A protein surface that is greasy and positively charged at once sets a binder two tasks that pull against each other. The greasy parts reward close-fitting nonpolar side chains, while the arginines and lysines between them reward acids and hydrogen-bonding groups, and a side chain that suits one patch can be wrong a few ångströms away. That is the problem posed by this site on a nuclear transport factor 2 (NTF2) family protein from Sphingomonadales, and the binder brought to it is a nanobody. Everything below about structure and binding comes from computed models, not from measurements, so each effect is a prediction.

Target, the NTF2 family protein: MTNLTEFAQQWIDDWNSHVLERVLDHYSEDAEFRSPFAEKRTGNGIVKGKAALRNSWGPAFALRPNLKFTLKNCFVGHRTLAIHYSDELGREVIETLVFDENGKATFGSGCYA

Starting nanobody: DVQLVESGGGLVQPGGSLRLSCAASGRTFSDDVMGWFRQAPGKEREFVVAISSDGSSHDAVSLEGRFTISRDNAKNTVYLQINSLRPEDTAVYYCASSRLDEEFPGSPDGYTQYWGQGTLVTVSS

Predicted complex (target, then binder):
């Protein structure tokens, strides 16, 4: 049984570690990520594949050296998790993740207030 | 017009070292995050290392600390020192400049990015 509530806190902790590979370890090789900010790079707001995620998120910690997510709540569905957190810039975010049978995220979508 | 021009690539022996340079023109990059990416034949481009405007660096853990970035803002230039070269480091190395979107400095992907044309590093075995 995958404990998605524990996953939510681990995901937050891994982002706060500023070690990108710890975050990426949660994602499958063919994972898809959607973000309103990705459109300039992909033309449609979709980043496909772990290699593309690594490239998209690679500069993140240099761009935001004080990056810190604070877990607010999470909601669990069928192999689906919605993580509500705030960031160091005061933004409220819902990250929705969908998982495969092996517990790897195959889909992620960041939604912002 | 923004231009990033990489140089310093070439053929090197395994275990050797190489220093790449990236000269920027067309705007001042002292406030930007500068970074290096690479693309091996047949593979996707991958993140190597980035350096913030204040000089702190962030590298990909899988590279085992063999890659060191530095910057000289007076010369508008960023450098990549590559040590303990291995055949799998063979790739075209790209310099990139990134800056947070001023209106929406939100998620980890909320930035704009400019790319150089690349410089080839070949590690013979």
């Amino acid at each position: 049984m995958t404990n998605l509530t524990e996953f939510a806190q681990q995901w937050i902790d891994d982002w706060n570690s500023h070690v990108l590979e710890r975050v990426l370890d949660h994602y499958s090789e063919d994972a898809e990520f959607r973000s309103p900010f990705a459109e300039k790079r992909t033309g449609n707001g979709i980043v496909k594949g772990k290699a593309a995620l690594r490239n998209s998120w690679g500069p993140a910690f240099a761009l935001r050296p004080n990056l810190k997510f604070t877990l607010k709540n999470c909601f669990v569905g069928h192999r689906t998790l919605a993580i509500h957190y705030s960031d160091e810039l005061g933004r409220e975010v819902i990250e929705t993740l969908v998982f495969d049978e092996n517990g790897k995220a195959t889909f992620g979508s960041g939604c912002y207030a | 017009d923004v231009q990033l021009v990489e140089s310093g690539g070439g053929l090197v022996q395994p275990g050797g070292s190489l220093r790449l340079s990236c000269a920027a023109s067309g705007r001042t990059f002292s406030d930007d995050v500068m970074g290096w990416f690479r693309q091996a034949p047949g593979k996707e481009r991958e993140f190597v290392v980035a350096i913030s405007s204040d000089g702190s660096s962030h590298d990909a853990v899988s590279l085992e600390g063999r890659f060191t970035i530095s910057r000289d803002n007076a010369k508008n230039t960023v450098y990549l020192q590559i040590n303990s070269l291995r055949p799998e480091d063979t790739a075209v190395y790209y310099c990139a400049s990134s800056r947070l979107d001023e209106e929406f400095p939100g998620s980890p992907d909320g930035y704009t990015q400019y790319w150089g044309q690349g410089t080839l590093v070949t590690v013979s075995s």

Residues are numbered sequentially along each chain, so the nanobody numbers do not follow an antibody scheme. On the target, the site combines helix residues (Trp15, Phe37 to Arg41, and Arg54 to Leu63) with strand residues around Tyr85 to Val93 and loop residues such as Arg64, Phe69 and Tyr112. In the starting model, the nanobody's long CDR3 does most of the work. Its Asp101 forms a salt bridge with the target's Lys40, Pro108 sits against Trp15, Asp109 hydrogen-bonds to Ser35, and Tyr111 lies over Arg41, Pro59 and Leu63. CDR1 and CDR2 add smaller contacts around Ala62, and framework residues 37, 45 and 47 meet the helix near Asn55.

The opening round makes two substitutions, Ser52Ile in CDR2 and Leu100Ile in CDR3. Predicted binding is reduced, and the starting design remains the current lead. In that lead, Ser52 rests on the target's Ala62, and Leu100 lies against Leu63 and Arg64. Neither isoleucine is placed with confidence in the new model. A branched side chain may fit less well at one or both positions, but the pair cannot be separated.

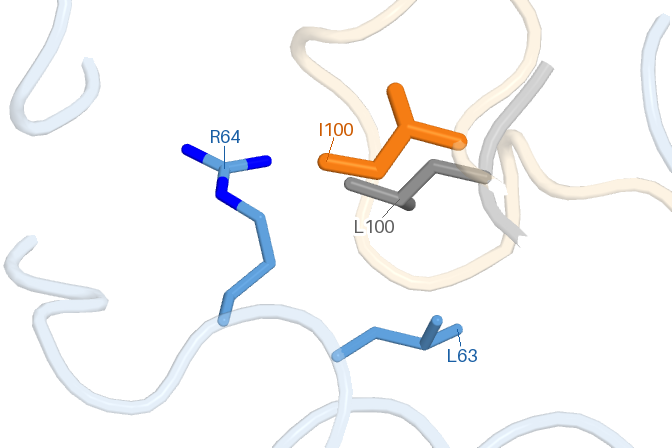
Close-up of Leu100Ile with target residues Leu63 and Arg64; the old side chain is gray, the new one orange and the target's residues blue. Dashes in these pictures mark polar contacts in a single prediction; the text goes by what most predictions agree on, which may be fewer bonds.

The next round combines Val33His in CDR1 with Ser107Phe in CDR3. The pair is disfavored by the calculation, and the current lead stands. Val33 is a nonpolar contact for Ala62 and Leu63 on the target, while Ser107 touches Phe37 and Tyr112 and hydrogen-bonds to Tyr112. The model gives no reliable position for either replacement. One plausible reading is that a polar ring suits the nonpolar spot at 33 poorly and that phenylalanine gives up the hydrogen bond at 107, though the round does not show which matters more.

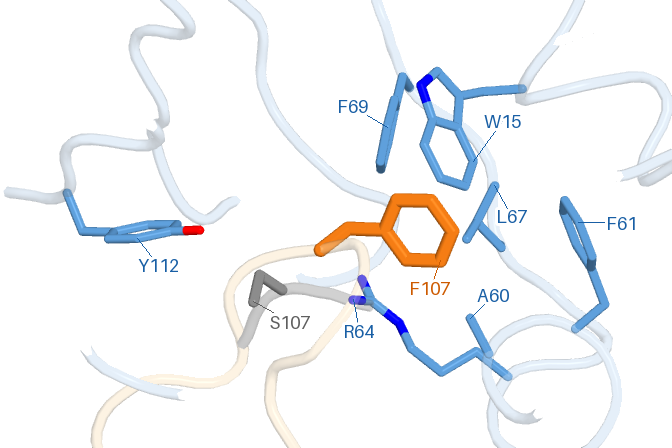
Close-up of Ser107Phe with the target's Phe37, Arg64, Phe69 and Tyr112 among the residues drawn.

Two more CDR3 positions change together in the following round: Arg99Val and Phe104Trp. Predicted binding is essentially unchanged, so the current lead is kept. Arg99 makes only a marginal contact with the target's Leu63, and so does the valine. Phe104 sits against the target's Phe37, and tryptophan keeps that contact. Swapping one large aromatic for another probably preserves what the position offers.

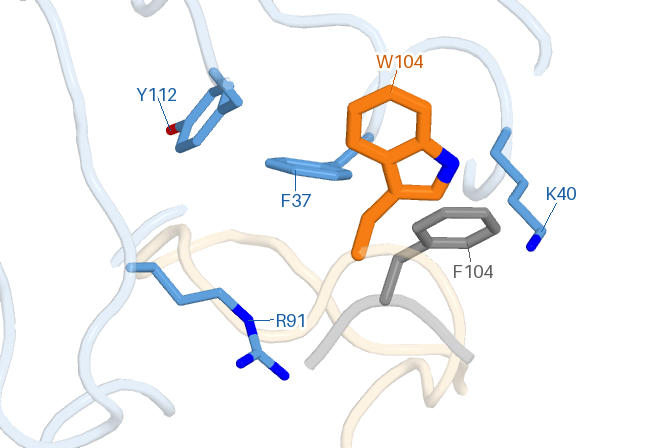
Close-up of Phe104Trp with target residues Phe37, Lys40, Arg91 and Tyr112.

Pro108Asn is tested alone, at the CDR3 position that meets the target's Trp15. The predicted effect is negative, and the substitution is not carried forward. Proline offers Trp15 a compact nonpolar surface, whereas the asparagine has no dependable placement in the model. Its polar amide is likely a poor partner for an aromatic neighbor.

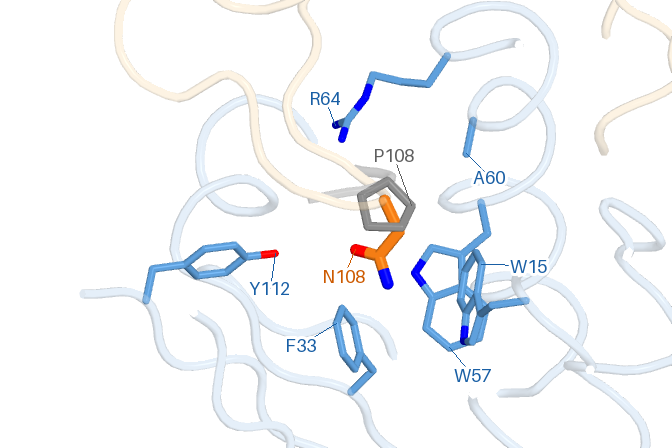
Close-up of Pro108Asn with the target's Trp15, Trp57, Arg64 and Tyr112 among the residues drawn.

Next comes another single substitution in CDR3, Pro105Glu. It is predicted to stabilize the complex, and the design carrying it becomes the current lead. Pro105 has only slight contact with the target's Leu89 and Arg91. With glutamate there, the backbone of residue 105 forms a hydrogen bond to Arg64. The new side chain makes no salt bridge in this model, but a negative charge close to arginines is a reasonable part of the explanation.

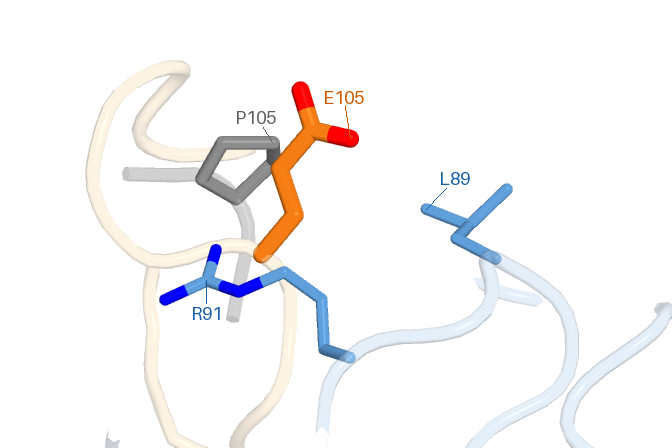
Close-up of Pro105Glu with target residues Leu89 and Arg91.

The new lead then receives Glu103Phe and Gln113Glu, both in CDR3. Predicted binding is strongly reduced, and the lead is retained. Before the change, Glu103 forms a salt bridge with the target's Lys40, and Gln113 packs against Arg41. Afterward, neither side chain can be located with confidence. Losing the acid opposite Lys40 is the likelier cause, since a glutamate near Arg41 looks acceptable on charge alone, but the two were never tested apart.

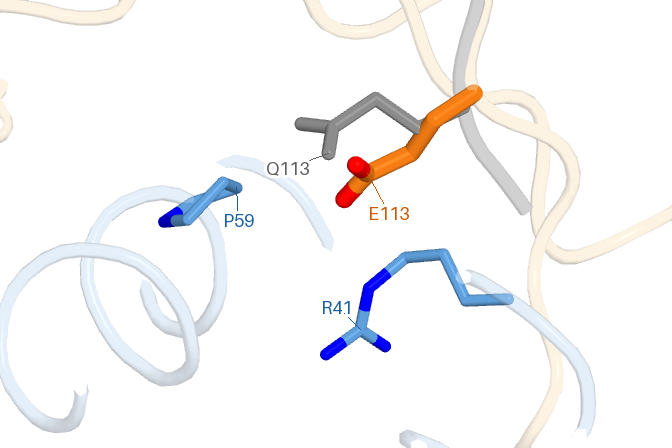
Close-up of Gln113Glu, with the variant laid onto the earlier design's pose, and target residues Arg41 and Pro59.

Phe104Tyr and Ser107Gly form the next pair. The calculation favors it, and this design takes over as the current lead. Tyr104 keeps the contact with the target's Phe37 and adds one with Lys40. Gly107 gives up the serine's contacts with Phe37 and Tyr112, including the hydrogen bond to Tyr112, but its backbone still hydrogen-bonds to Arg64. Gln113 also loses its contact with Arg41. The tyrosine, aromatic yet able to hydrogen-bond, may suit this mixed surface better than phenylalanine, although the glycine could equally be contributing.

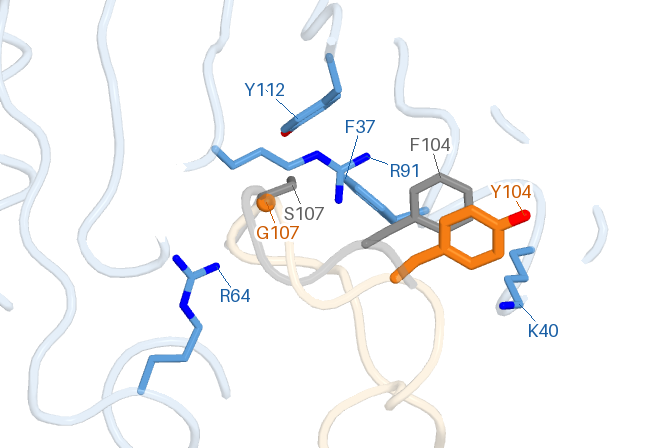
Close-up of Phe104Tyr and Ser107Gly with target residues Phe37, Lys40, Arg64, Arg91 and Tyr112.

Val33Met in CDR1 is now combined with Asp109Asn in CDR3. The pair is predicted to destabilize the complex severely, and the current lead is unchanged. Val33 touches the target's Ala62 and Leu63. Asp109 hydrogen-bonds to Ser35, packs against Phe37 and makes a backbone hydrogen bond to Arg41. Neither new side chain has a trustworthy position. Asparagine removes a negative charge beside Arg41, which is a sensible suspect, but the bulkier methionine may share the blame.

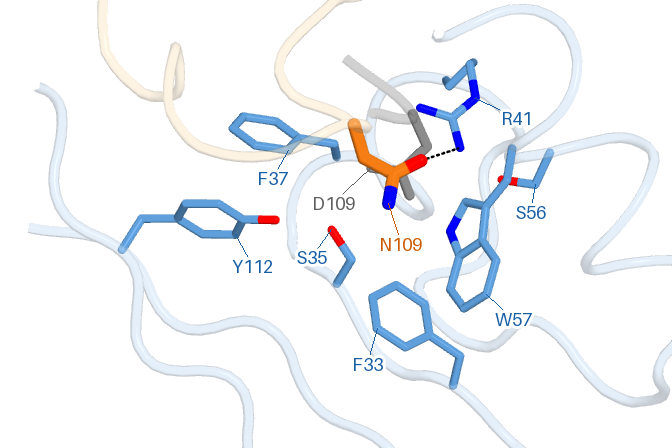
Close-up of Asp109Asn with the target's Ser35, Phe37, Arg41 and Tyr112 among the residues drawn.

His58Tyr, in CDR2, is tried by itself. The predicted effect is strongly negative, and the lead keeps its histidine. His58 contacts Phe61 and Ala62 on the target, while Tyr58 keeps only Phe61. Elsewhere, the backbone hydrogen bond from Gly106 to Arg64 disappears, yet Asp109 gains a salt bridge with Arg41 and Tyr111 gains a backbone hydrogen bond to the same arginine. These mixed changes do not account for so large a drop.

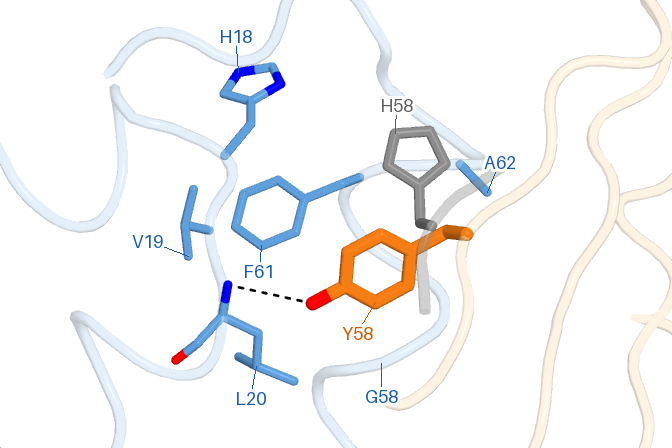
Close-up of His58Tyr with the target's Gly58, Phe61 and Ala62 among the residues drawn.

Another lone substitution, Tyr111Glu, goes to the heart of CDR3. Predicted binding falls sharply, and the current lead stays in place. Tyr111 packs against the target's Arg41, Pro59 and Leu63, and its side chain hydrogen-bonds to the backbone of Ser56. The model finds no settled position for the glutamate. An acid might look attractive next to Arg41, but it cannot replace the aromatic surface that covers the nonpolar neighbors, which is probably the larger loss.

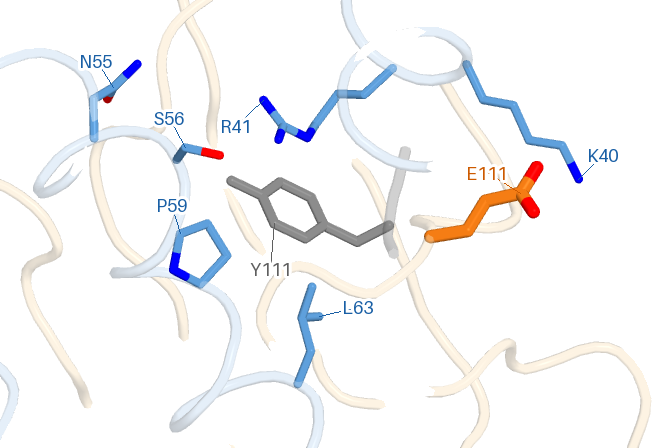
Close-up of Tyr111Glu with target residues Lys40, Arg41, Asn55, Ser56, Pro59 and Leu63.

Val33Ala in CDR1 and Ser98Phe in CDR3 are introduced together. The predicted effect is strongly positive, and the resulting design becomes the current lead. Ala33 keeps the valine's contacts with Ala62 and Leu63 despite its smaller size. At 98, serine's contact with Leu63 gives way to phenylalanine packing on Pro59. Framework Phe47 now reaches Asn55 and Pro59, and Tyr104 hydrogen-bonds to Arg64, while Leu100 lets go of Leu63 and Arg64 and Gly106 loses its backbone hydrogen bond to Arg64. The added nonpolar surface at 98 is a likely contributor, but the alanine's share is unknown.

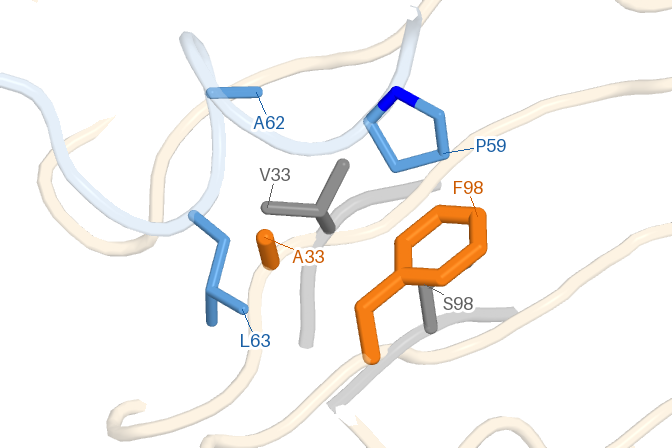
Close-up of Val33Ala and Ser98Phe with target residues Pro59, Ala62 and Leu63.

Against this new background, Tyr111Glu is tried again on its own. It is heavily disfavored by the calculation here too, and the lead remains as it was. This time the glutamate can be placed, and it touches Leu63 alone. The contacts with Arg41 and Pro59 are gone, as are the hydrogen bonds to Arg41 and to the backbone of Ser56. Asp101 and Tyr104 also lose packing, against Lys40 and Arg64 respectively. The result again fits the loss of a large aromatic side chain.

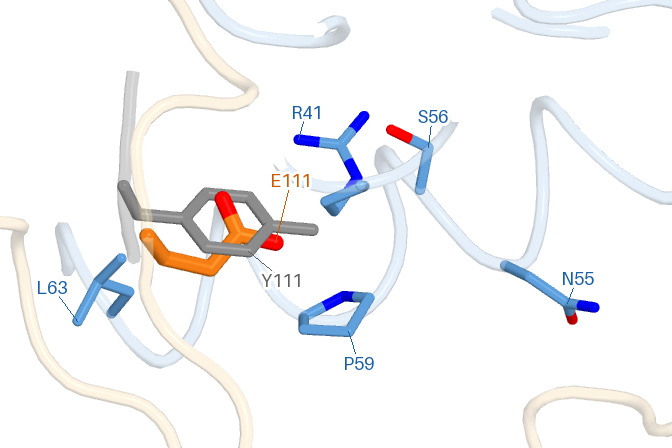
Close-up of Tyr111Glu in the newer background with target residues Arg41, Asn55, Ser56, Pro59 and Leu63.

The same Tyr111Glu then appears alongside Pro108Val. Together they reduce predicted binding, though less drastically than the glutamate did alone, and the current lead holds. Val108 stays against the target's Trp15 and Trp57 but leaves Phe69. Glu111 now forms a salt bridge with Arg41 and touches Leu63, but it loses Pro59 and the hydrogen bond to Ser56. Even a well-matched charge pair, it seems, does not make up for the missing tyrosine.

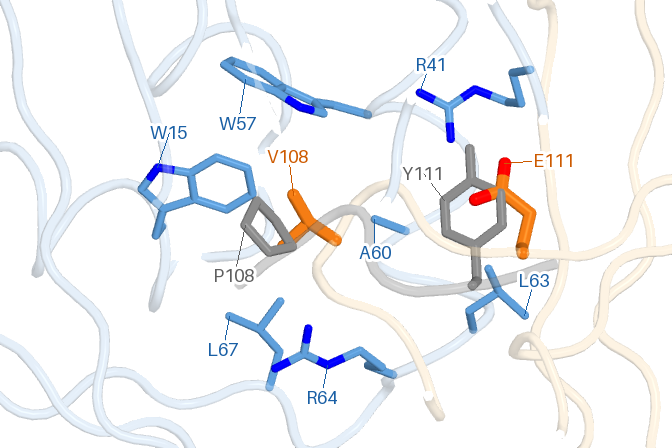
Close-up of Pro108Val and Tyr111Glu with the target's Trp15, Arg41, Trp57 and Leu63 among the residues drawn.

His58Tyr also returns, now paired with Thr112Phe in CDR3. The complex is predicted to be much less stable, and neither substitution is kept. In this lead, His58 and Thr112 have no lasting contact with the target. Their replacements do gain some: Tyr58 meets Gly58, Pro59 and Ala62, and Phe112 meets Leu63. Meanwhile Asp101 loses packing on Lys40, Glu105 loses Tyr112, and Tyr111 loses its backbone hydrogen bond to Arg41. The two bulky aromatics may cost more in neighboring contacts than they bring, though the model does not prove it.

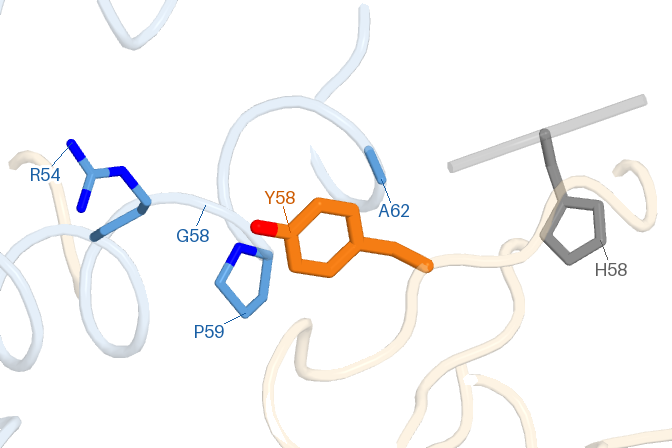
Close-up of His58Tyr, with the old binder laid onto the new pose, and target residues Arg54, Gly58, Pro59 and Ala62.

Pro108Val is next examined alone. Predicted binding is about the same as before, so the lead keeps its proline. Valine holds all three of proline's contacts, with Trp15, Trp57 and Phe69. Around it, Phe98 and Leu100 pick up Leu63, while Tyr104 loses its hydrogen bond to Asp87 and Glu105 loses Tyr112. One compact nonpolar side chain appears to stand in for another, unlike the polar asparagine tried earlier.

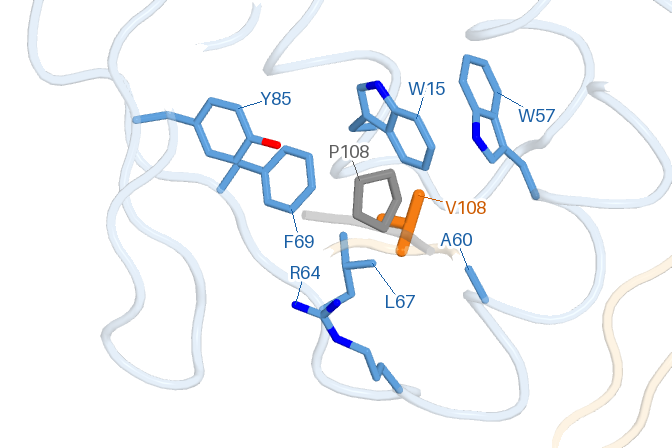
Close-up of Pro108Val with the target's Trp15, Trp57, Phe69 and Tyr85 among the residues drawn.

Ala33Gln in CDR1 and Tyr111Phe in CDR3 make up the following round. The predicted effect is strongly negative, and the current lead is not replaced. Gln33 keeps Leu63 but loses Ala62. Phe111 retains the packing on Arg41, Pro59 and Leu63 and the backbone hydrogen bond to Arg41, but without its hydroxyl it cannot make the side-chain hydrogen bond to the backbone of Ser56. Either a polar side chain at 33 or that missing hydrogen bond could be responsible.

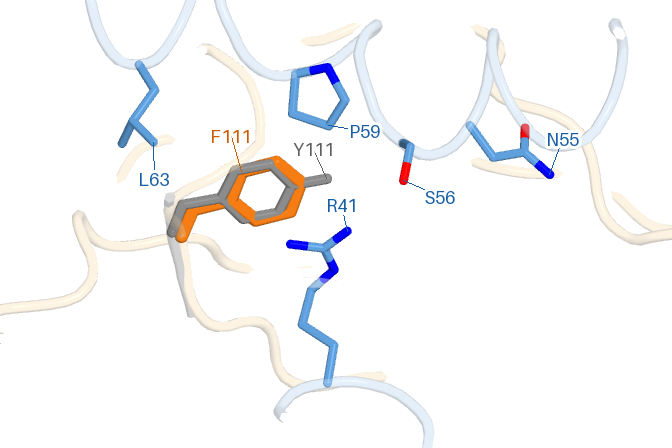
Close-up of Tyr111Phe with target residues Arg41, Asn55, Ser56, Pro59 and Leu63.

The rounds end here, and the best design overall is the one that gained Val33Ala and Ser98Phe on top of Pro105Glu, Phe104Tyr and Ser107Gly. Its predicted binding is far better than that of the starting design, and its interface is modelled with confidence.

Best nanobody: DVQLVESGGGLVQPGGSLRLSCAASGRTFSDDAMGWFRQAPGKEREFVVAISSDGSSHDAVSLEGRFTISRDNAKNTVYLQINSLRPEDTAVYYCASFRLDEEYEGGPDGYTQYWGQGTLVTVSS

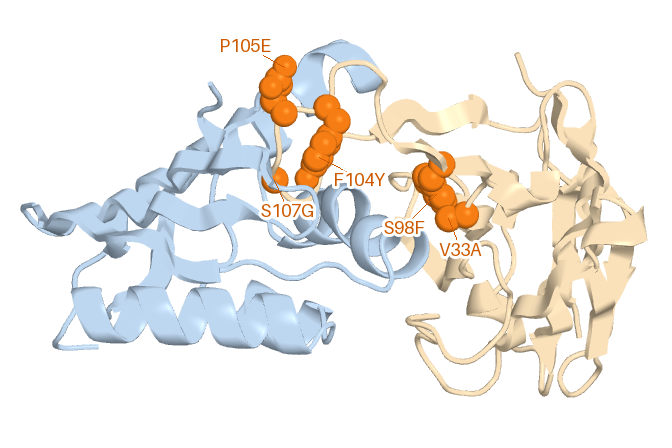
The whole final complex, with the target pale blue, the binder pale orange and the side chains that differ from the start shown as orange spheres.

What the predictions favor is a CDR3 that alternates nonpolar and acidic groups to match the target's surface. Position 111 is the clearest case. It wants a tyrosine, whose ring covers Arg41, Pro59 and Leu63 and whose side chain hydrogen-bonds to the backbone of Ser56. Glutamate fails there every time, even when it pairs with Arg41. Phenylalanine is doubtful, having been tried only beside another change. Position 108 needs a compact nonpolar side chain against Trp15, Trp57 and Phe69: proline and valine are nearly equivalent, and asparagine is worse.

Acids belong opposite the basic residues. Glu105 is favored on its own merits, and in the final model it forms a salt bridge with Arg91. Asp109 pairs with Arg41 and Asp101 with Lys40, and these are best left alone, although the evidence at 109 comes from a paired change and 101 was never varied. Glu103 also deserves caution, since its replacement was costly in a pair.

An aromatic side chain suits position 104, where the final tyrosine reaches Arg64, Asp87, Leu89 and Arg91. Phenylalanine at 98 and glycine at 107 appear in favored designs, but only in company, so their individual value is unproven. At position 33, near Ala62 and Leu63, the small nonpolar alanine is the safest choice; histidine, methionine and glutamine all appear in disfavored pairs. Finally, tyrosine should be avoided at 58, where it is strongly disfavored alone and again in a pair, for reasons the contacts leave largely open.